# Sizing up nanobody mutations against a bacterial transporter

The target is a bacterial transporter, or possibly one domain of it. The binding site spans several neighbouring strands and their loops, mixing hydrophobic side chains, glutamates and a glycine-rich stretch.

Target sequence: MKKLSFIAAMVMLSVAPAFSAEYREIQDNSFLIEEAYNQEDGVIQHIFTYQHMKGDSSLFTFTQEWPVPKQDHQLSYTIPVERIRGGGQDDTGFGDVAINYRYQAVLKEGIAFAPRFSLILPTGDEKKGLGTGTVGYQVNFPLSVKLAERWVTHYNMGITFTPDSKDAAGAKADTVATNYGASAIFLASKNLNLMLEIVGGTEQAVQGNGVTVDEHSLLVSPGLRYAIDIGKLQIVPGIAFPIGFGPSKGEYGAFAYLSFEHSLF

Starting nanobody: QVQLVESGGGLVQPGGSLRLSCAASGFDFDLFSAYWVRQAPGKGPEWLSHMNKDGSSTKYTDSVKGRFTISRDNAKNTLYLQMNSLKPDDTAVYYCVALGTLPVHRQYWGQGTQVTVSS

Structure prediction before any mutation:
């Protein structure tokens, strides 16, 4: 009993310095979950992500976000670069570019809600599996809630509809994808957030003309992000480790994040 | 090289049984869900059965439900389709398909194996 009490006290003392008295929410995007915070007036954000999963396929994205003209309305675009390896394939190329609009419907102390609509443009080569060959339409409903002094949560639910989505052989069908998830952010210090994300969804895959099959996924992703402030510039590196559960059991990978946020003026 | 190779097709009498095998090589098959699809002469592809990555969930199209059984042995990287009570309408080329979605969508097809059901 005395040795167990000492160990508990040593563990308690070891974690105390990791939680500073000063803390803040780094209002950025969570890694796999979209946060409900449009850019403030006159603030632009540049976001780079990289995800590599077991099975040797990778996704890089670049997103740029603009208030247009004010925080109520945000335009952004996302440029994906994909590497698909396996199955006798080793292809790298641009995927389908997204043009995004997010409306700040609610922005109050402790709660934000910002529905997003996207056009997903057929810029990826569908013959290589880098895109769908047609325009897709996506909505997402980010909700952000401060649950406690040091805890912020973010929730997503969304749908993507892609009419006449094409496989590499030229067969086509309408496809629907759904996504849902949440992130929990612990405000550990002024510049450090600890993050846990849960992301799931269903995607349809084209199996022939007018034929689809459903694919399910579920990831849990622990991570962290750190803010570096240099005058009006904020730089936010981050890292996470997506791990598959349920329908995604056995899958795992790494996620890297880097954002630059600055004033126009 | 990544391959999906189907085998076990052939000629069978109505009411008979066949077991198809699909051997996967060159990729982590246990990270992929798996499907059986068939294509009869003059018709489009018909999705038959789906099995998730660990074999815990299966689905069947109505035309084969109760007659066909999908299974997989991830230790052997092999997918199976047990076909019972075969009918002439089951005559087709049968394909094995593997699907992965993370982080990007991937779909791999086998070459197919012929099944012919006739007297």
């Amino acid at each position: 009993m005395k040795k167990l009490s000492f160990i508990a006290a040593m563990v308690m003392l070891s974690v105390a310095p990791a939680f500073s008295a000063e803390y803040r929410e780094i209002q950025d995007n969570s890694f796999l979950i979209e946060e409900a915070y449009n850019q403030e007036d006159g603030v632009i954000q540049h976001i780079f992500t990289y995800q590599h999963m077991k099975g040797d396929s990778s996704l890089f994205t670049f997103t740029q976000e603009w208030p247009v003209p004010k925080q109520d309305h945000q335009l952004s675009y996302t440029i994906p670069v994909e590497r698909i390896r396996g199955g006798g394939q080793d292809d790298t190329g641009f995927g389908d570019v997204a043009i995004n609009y997010r409306y700040q419907a609610v922005l109050k102390e402790g709660i934000a809600f910002a529905p997003r609509f996207s056009l997903i443009l057929p810029t990826g080569d569908e013959k290589k599996g880098l895109g769908t060959g047609t325009v897709g339409y996506q909505v997402n409903f980010p909700l952000s809630v401060k649950l406690a002094e040091r805890w912020v949560t973010h929730y997503n639910m969304g749908i993507t509809f892609t009419p006449d989505s094409k496989d590499a052989a030229g067969a086509k069908a309408d496809t629907v994808a759904t996504n849902y998830g949440a992130s929990a952010i612990f405000l550990a210090s002024k510049n450090l957030n600890l993050m846990l994300e849960i992301v799931g969804g269903t995607e349809q895959a084209v199996q022939g003309n007018g034929v689809t099959v459903d694919e399910h996924s579920l990831l849990v992703s622990p991570g962290l992000r750190y803010a570096i402030d240099i005058g009006k510039l904020q730089i936010v590196p981050g890292i996470a480790f997506p791990i598959g559960f349920g329908p995604s059991k056995g899958e795992y990978g790494a996620f890297a994040y880097l954002s630059f946020e600055h004033s126009l003026f | 090289q990544v391959q999906l190779v189907e085998s076990g097709g052939g000629l069978v009498q109505p009411g008979g049984s066949l077991r198809l095998s699909c051997a996967a090589s060159g990729f982590d098959f246990d990270l992929f869900s798996a499907y059986w699809v068939r294509q009869a002469p003059g018709k489009g592809p018909e999705w038959l059965s789906h099995m998730n990555k660990d074999g815990s969930s299966t689905k069947y199209t109505d035309s084969v439900k109760g007659r066909f059984t999908i299974s997989r042995d991830n230790a052997k990287n092999t997918l199976y389709l047990q076909m019972n009570s075969l009918k002439p309408d089951d005559t087709a080329v049968y394909y094995c398909v593997a699907l992965g979605t993370l982080p990007v969508h991937r779909q791999y097809w086998g070459q197919g194996t012929q099944v012919t059901v006739s007297s």

Every structure and binding effect described here comes from computation, not from measurement. Residues are numbered sequentially along each chain, without an antibody numbering scheme. Mutations are always in the binder, and each step is compared with the reference, the best design so far, beginning with the starting nanobody.

## Step 1: D28E, L99Y, P103Y

Are D28E, L99Y and P103Y predicted to harm or help the complex? Harm it, badly.

In the reference, CDR1's D28 only grazes target K54 and G55. In CDR3, L99 rests on target A205 and E215, and P103 nestles among target Q51, M53, S57, S58 and L59. Two bulky tyrosines may crowd these surfaces, but the variant has no reliable modelled position to confirm it.

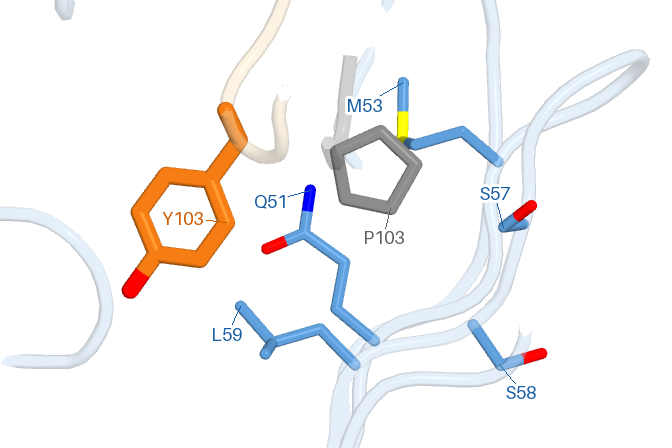
P103Y beside target Q51, M53, S57, S58 and L59, with the old side chain gray, the new one orange and target residues blue. Here and below, any dashes link polar atoms that lie close in one sampled model; the discussion ignores those that don't recur across predictions.

## Step 2: L99V, P103R, Y108I

Would I regret ordering L99V, P103R and Y108I? Probably; predicted binding gets much worse.

The variant cannot be placed with confidence. Arginine brings charge to the partly hydrophobic patch at target M53 and L59, while isoleucine removes the CDR3 ring lying on target G86 and G87. Either, or the shorter side chain at 99, could contribute.

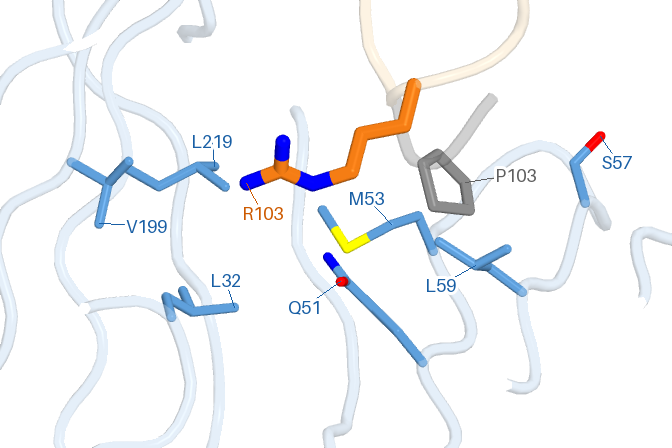
P103R, overlaid on the reference pose, near target Q51, M53, S57 and L59.

## Step 3: Y35R, V104R, Y108N

I plan to introduce Y35R, V104R and Y108N. What happens to predicted binding? It falls sharply.

CDR1's Y35 only brushes target Q207, whereas CDR3's V104 sits against target L59 and E82. Arginine might seem a partner for that glutamate, but no dependable binding arrangement emerges. The ring at binder 108 also goes, so the cause stays open.

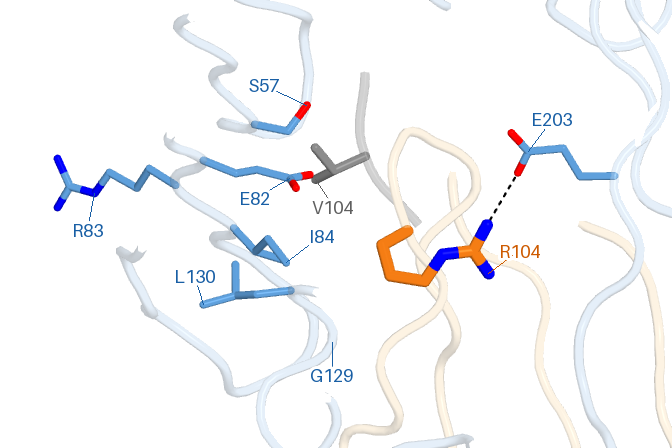
V104R near target S57, E82, R83 and I84.

## Step 4: L31P, P103G

Is it true that L31P and P103G would leave binding unaffected? No, it is predicted to drop.

CDR1's L31 normally leans on target K54, G250 and E251. Proline constrains the backbone there, while glycine loosens CDR3 and removes a well-packed side chain. Both are plausible costs, though the variant's placement is uncertain.

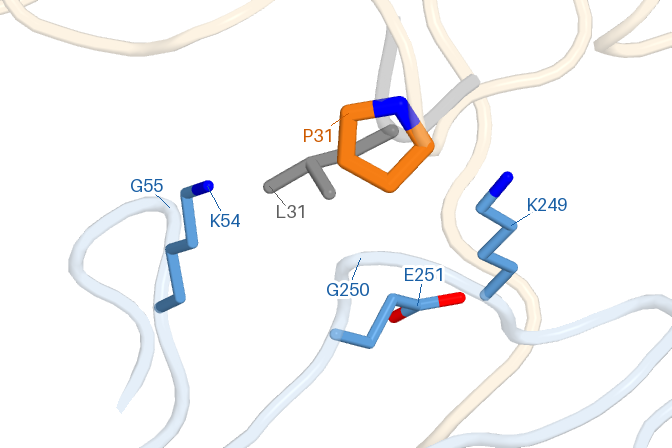
L31P beside target K54, G250 and E251.

## Step 5: L31K, L102F

Should L31K and L102F be harmful or helpful in the model? Very harmful.

Lysine at 31 could meet target E251, but also a like charge in target K54. CDR3's L102 fits against target L219 and E251, where a rigid ring may be awkward. No trustworthy complex is available to test either idea.

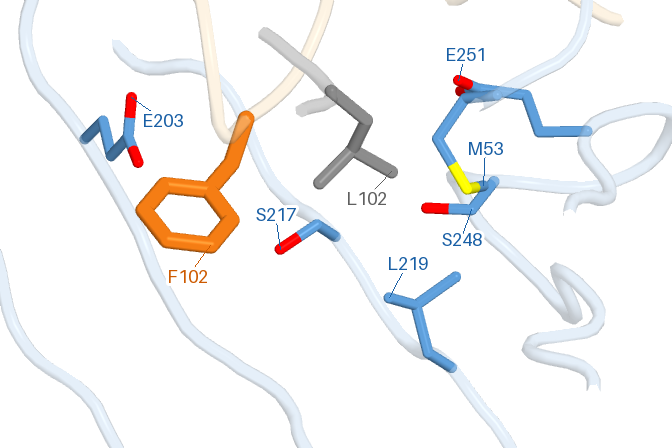
L102F, overlaid on the reference pose, near target M53, L219 and E251.

## Step 6: L31Y, K53Y, L99E

Are L31Y, K53Y and L99E an order I'd regret? Likely so; expected binding is far weaker.

CDR2's K53 forms a salt bridge with target E251 and a hydrogen bond to the target P247 backbone. Tyrosine cannot supply that charge, and glutamate at 99 may repel target E215. The new contacts remain unresolved.

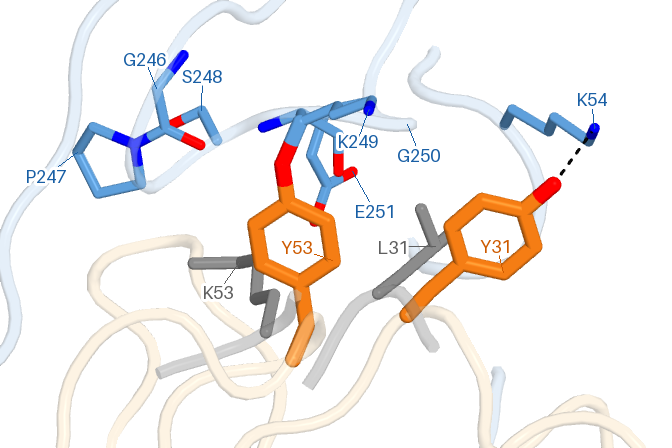
L31Y and K53Y near target K54, P247, G250 and E251.

## Step 7: Y35Q, R106L

Suppose I introduce Y35Q and R106L. What does predicted binding do? It decreases.

CDR3's R106 hydrogen-bonds to target S57 and lies against target I84. A leucine side chain can offer only the packing. That may matter, but the ring at binder 35 is also gone, and the model settles on no clear arrangement.

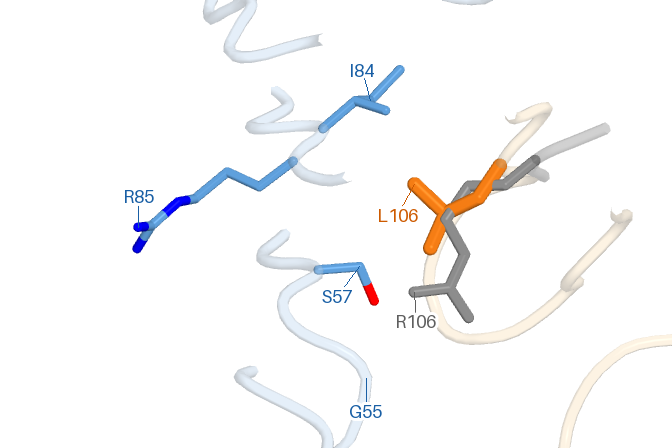
R106L near target S57 and I84.

## Step 8: K53L, T101H

Would K53L and T101H leave binding untouched? No, the prediction is a steep drop.

Leucine gives up the charge facing target E251. Histidine puts a larger group where CDR3's T101 tucks against target E203 and E215. Lost attraction and crowding are both possible, with no credible docked structure to distinguish them.

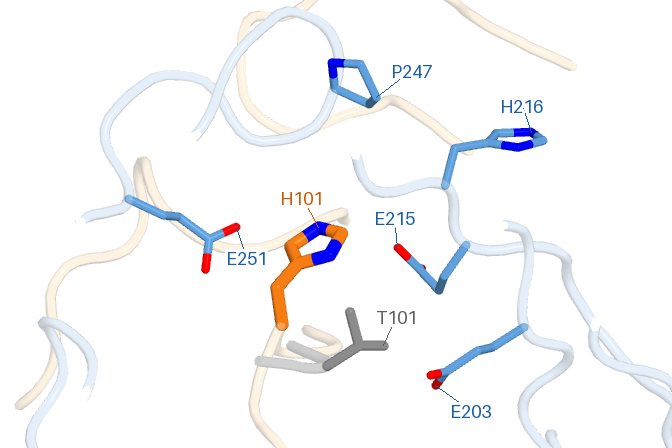
T101H, overlaid on the reference pose, near target E203 and E215.

## Step 9: P103L, R106L

Do P103L and R106L harm or help the modelled complex? They harm it.

L103 merely skims target S57, abandoning proline's broad contact. L106 keeps target I84 but loses the hydrogen bond to S57. Binder L102 picks up target M53, while binder L31 and L99 lose target E251 and A205, respectively. Being hydrophobic is apparently not enough without the right shape.

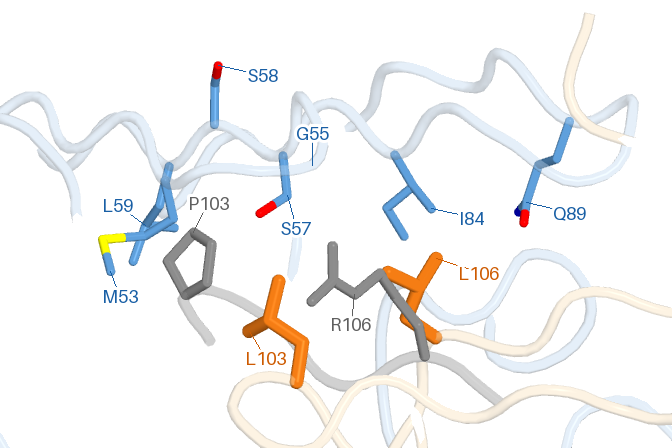
R106L and P103L near target M53, S57, L59 and I84.

## Step 10: G100R, R106H, Q107K

Would I regret ordering G100R, R106H and Q107K? No, predicted binding improves greatly.

CDR3's G100 has no lasting contact, whereas R100 forms a salt bridge with target E251 and a hydrogen bond to the target K54 backbone. K107 keeps glutamine's bond to the target V206 backbone and adds a salt bridge with target D167. H106 preserves the contacts with target S57 and I84, although binder L99 loses target A205.

The new charge pairs are the likeliest explanation, though no mutation is tested alone. All three carry forward as the new reference.

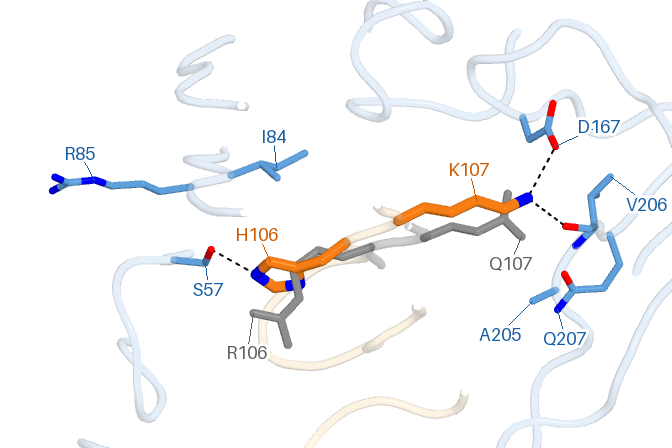
R106H and Q107K among target S57, I84, D167 and V206.

## Step 11: L31Y, Y35H

I plan to add L31Y and Y35H. What happens to binding? It is predicted to decrease greatly.

Y31 retains target K54 but loses G250 and E251. In this reference, binder Y35 packs against target Q207 and hydrogen-bonds to it, while H35 makes only glancing contact with target Q207, V213 and E215. Both replacements seem to fit less closely.

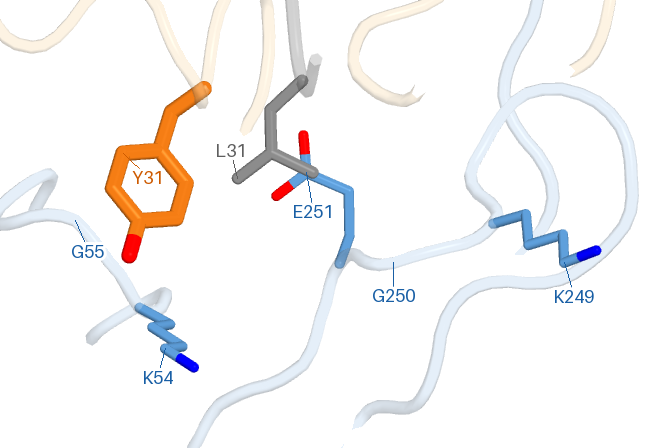
L31Y beside target K54, G250 and E251.

## Step 12: Y35F, Y108F

Is it true that Y35F and Y108F would leave predicted binding unaffected? Yes, essentially.

Removing the hydroxyls costs hydrogen bonds to target Q207 and the target R85 backbone. Yet F35 lies against target Q207 and V213, and F108 still covers target G86 and G87. The rings appear to matter more than those bonds. The reference keeps its tyrosines.

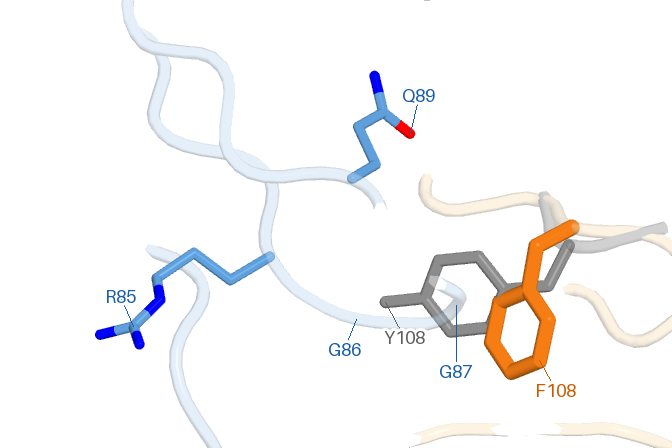
Y108F beside target R85, G86 and G87.

## Step 13: K53N, V104G, Y108R

Are K53N, V104G and Y108R expected to be harmful or helpful? Strongly harmful.

In this reference, binder K53 bonds to the target P247 backbone and touches target S248; N53 bonds to the target K249 backbone instead. G104 loses target L59 and hardly reaches E82 or I84. R108 bonds to the target G87 backbone but gives up R85 and G86.

Binder L102 and P103 also lose target L219 and Q51, respectively. Despite new contacts from binder V2 and Y35, this suggests a loosened CDR3.

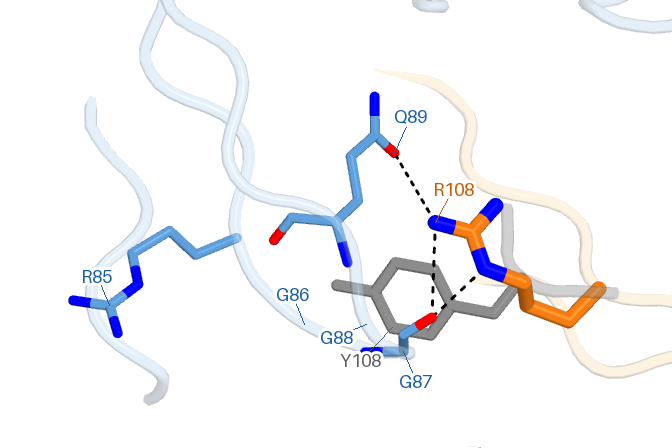
Y108R beside target R85, G86 and G87.

## Step 14: L31N, S33R

Are L31N and S33R something I'd regret ordering? Probably; computed binding is much worse.

CDR1's small S33 hydrogen-bonds to target E215. Arginine offers a complementary charge but may lack room, while asparagine replaces leucine's hydrophobic surface at 31. The variant's position is too uncertain to separate these effects.

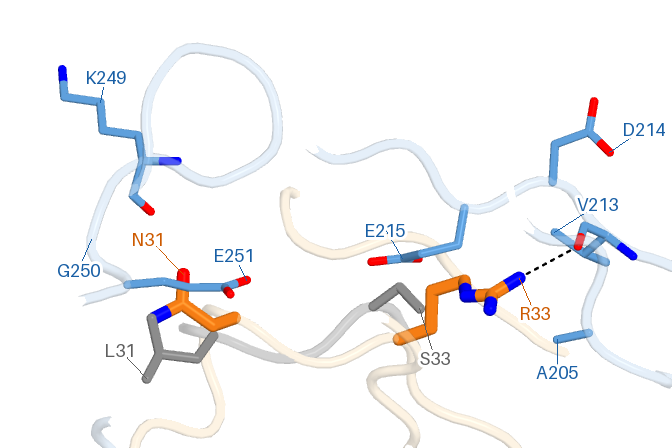
S33R and L31N near target E215, G250 and E251.

## Step 15: K53R, P103V

If I introduce K53R and P103V, what happens to predicted binding? It increases.

R53 keeps the target P247 backbone bond and forms a salt bridge with target E251, which lysine no longer makes in the reference. V103 holds target Q51, M53 and L59, while binder V104 picks up target S57. In CDR2, H50 gains packing on target Q207, and K59 bonds to the target T212 backbone. Binder W47, L99 and T101 each lose some contact.

Arginine's reach and valine's compact shape may both help. The pair carries forward into the reference.

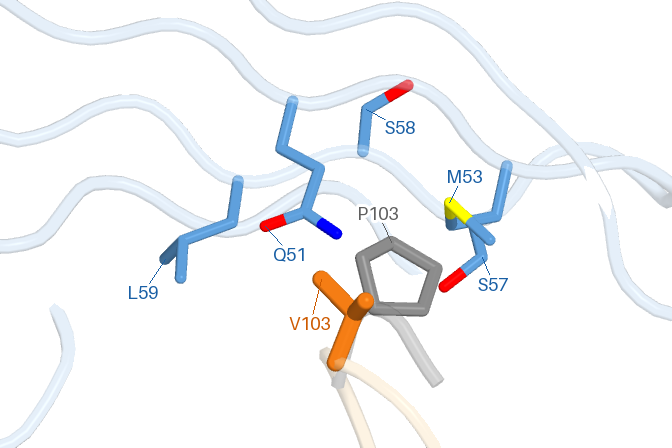
P103V among target Q51, M53, S57, S58 and L59.

## Step 16: H50M, R53W, H105W

Would H50M, R53W and H105W leave binding as it is? No, it is predicted to fall a long way.

M50 keeps target V213 but loses Q207, and framework W47 also loses its hydrogen bond to that glutamine. W53 retains the target P247 bond but forfeits the E251 salt bridge. In CDR3, W105 trades a hydrogen bond to target E203 for packing on A205. Added hydrophobic surface seems a poor substitute for these polar pairings.

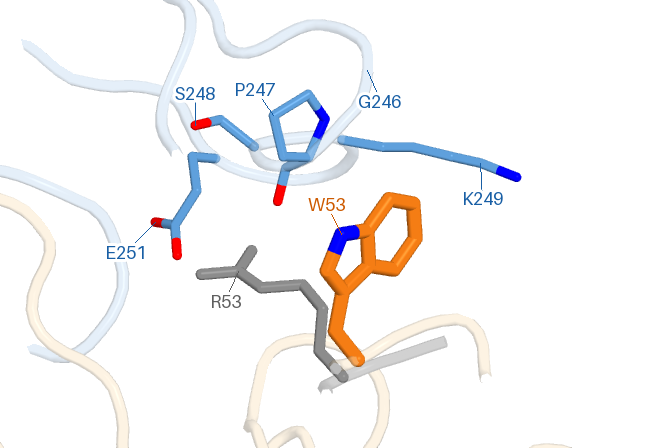
R53W near target P247, K249 and E251.

## The resulting design

The best design comes from step 15 and carries K53R, G100R, P103V, R106H and Q107K. It is predicted to bind far better than the start, with a confidently modelled interface.

Its sequence: QVQLVESGGGLVQPGGSLRLSCAASGFDFDLFSAYWVRQAPGKGPEWLSHMNRDGSSTKYTDSVKGRFTISRDNAKNTLYLQMNSLKPDDTAVYYCVALRTLVVHHKYWGQGTQVTVSS

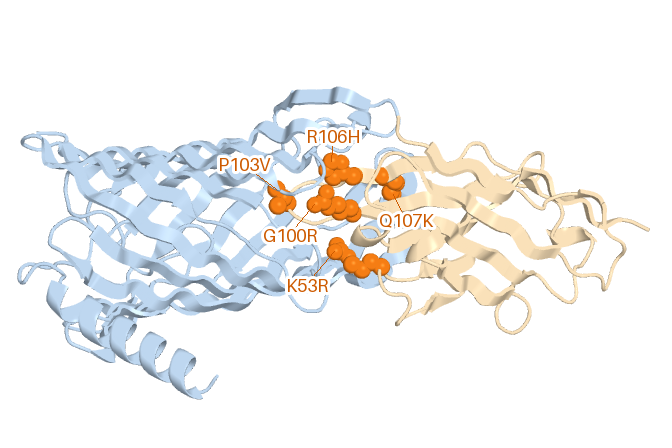
The whole final complex, with the target pale blue, the binder pale orange and side chains that differ from the start as orange spheres.

## What this target wants from a binder

The predictions favor positive charges that reach specific acids: arginines at binder 53 and 100 for target E251, and lysine at 107 for target D167. They favor compact packing from L102, V103 and V104, with valine or proline at 103 against target M53 and L59.

Binder 35 and 108 suit tyrosine or phenylalanine, facing target Q207 and the G86–G87 loop. Binder 106 suits histidine or arginine, able to pack on target I84 and hydrogen-bond to S57. Binder S33, H50 and H105 supply polar partners for target E215, Q207 and E203.

The predictions argue against replacing binder L31 or L99, removing the charge at 53, or putting a large side chain or glycine at 103. Because every step combines mutations, these preferences are inferred from patterns across variants.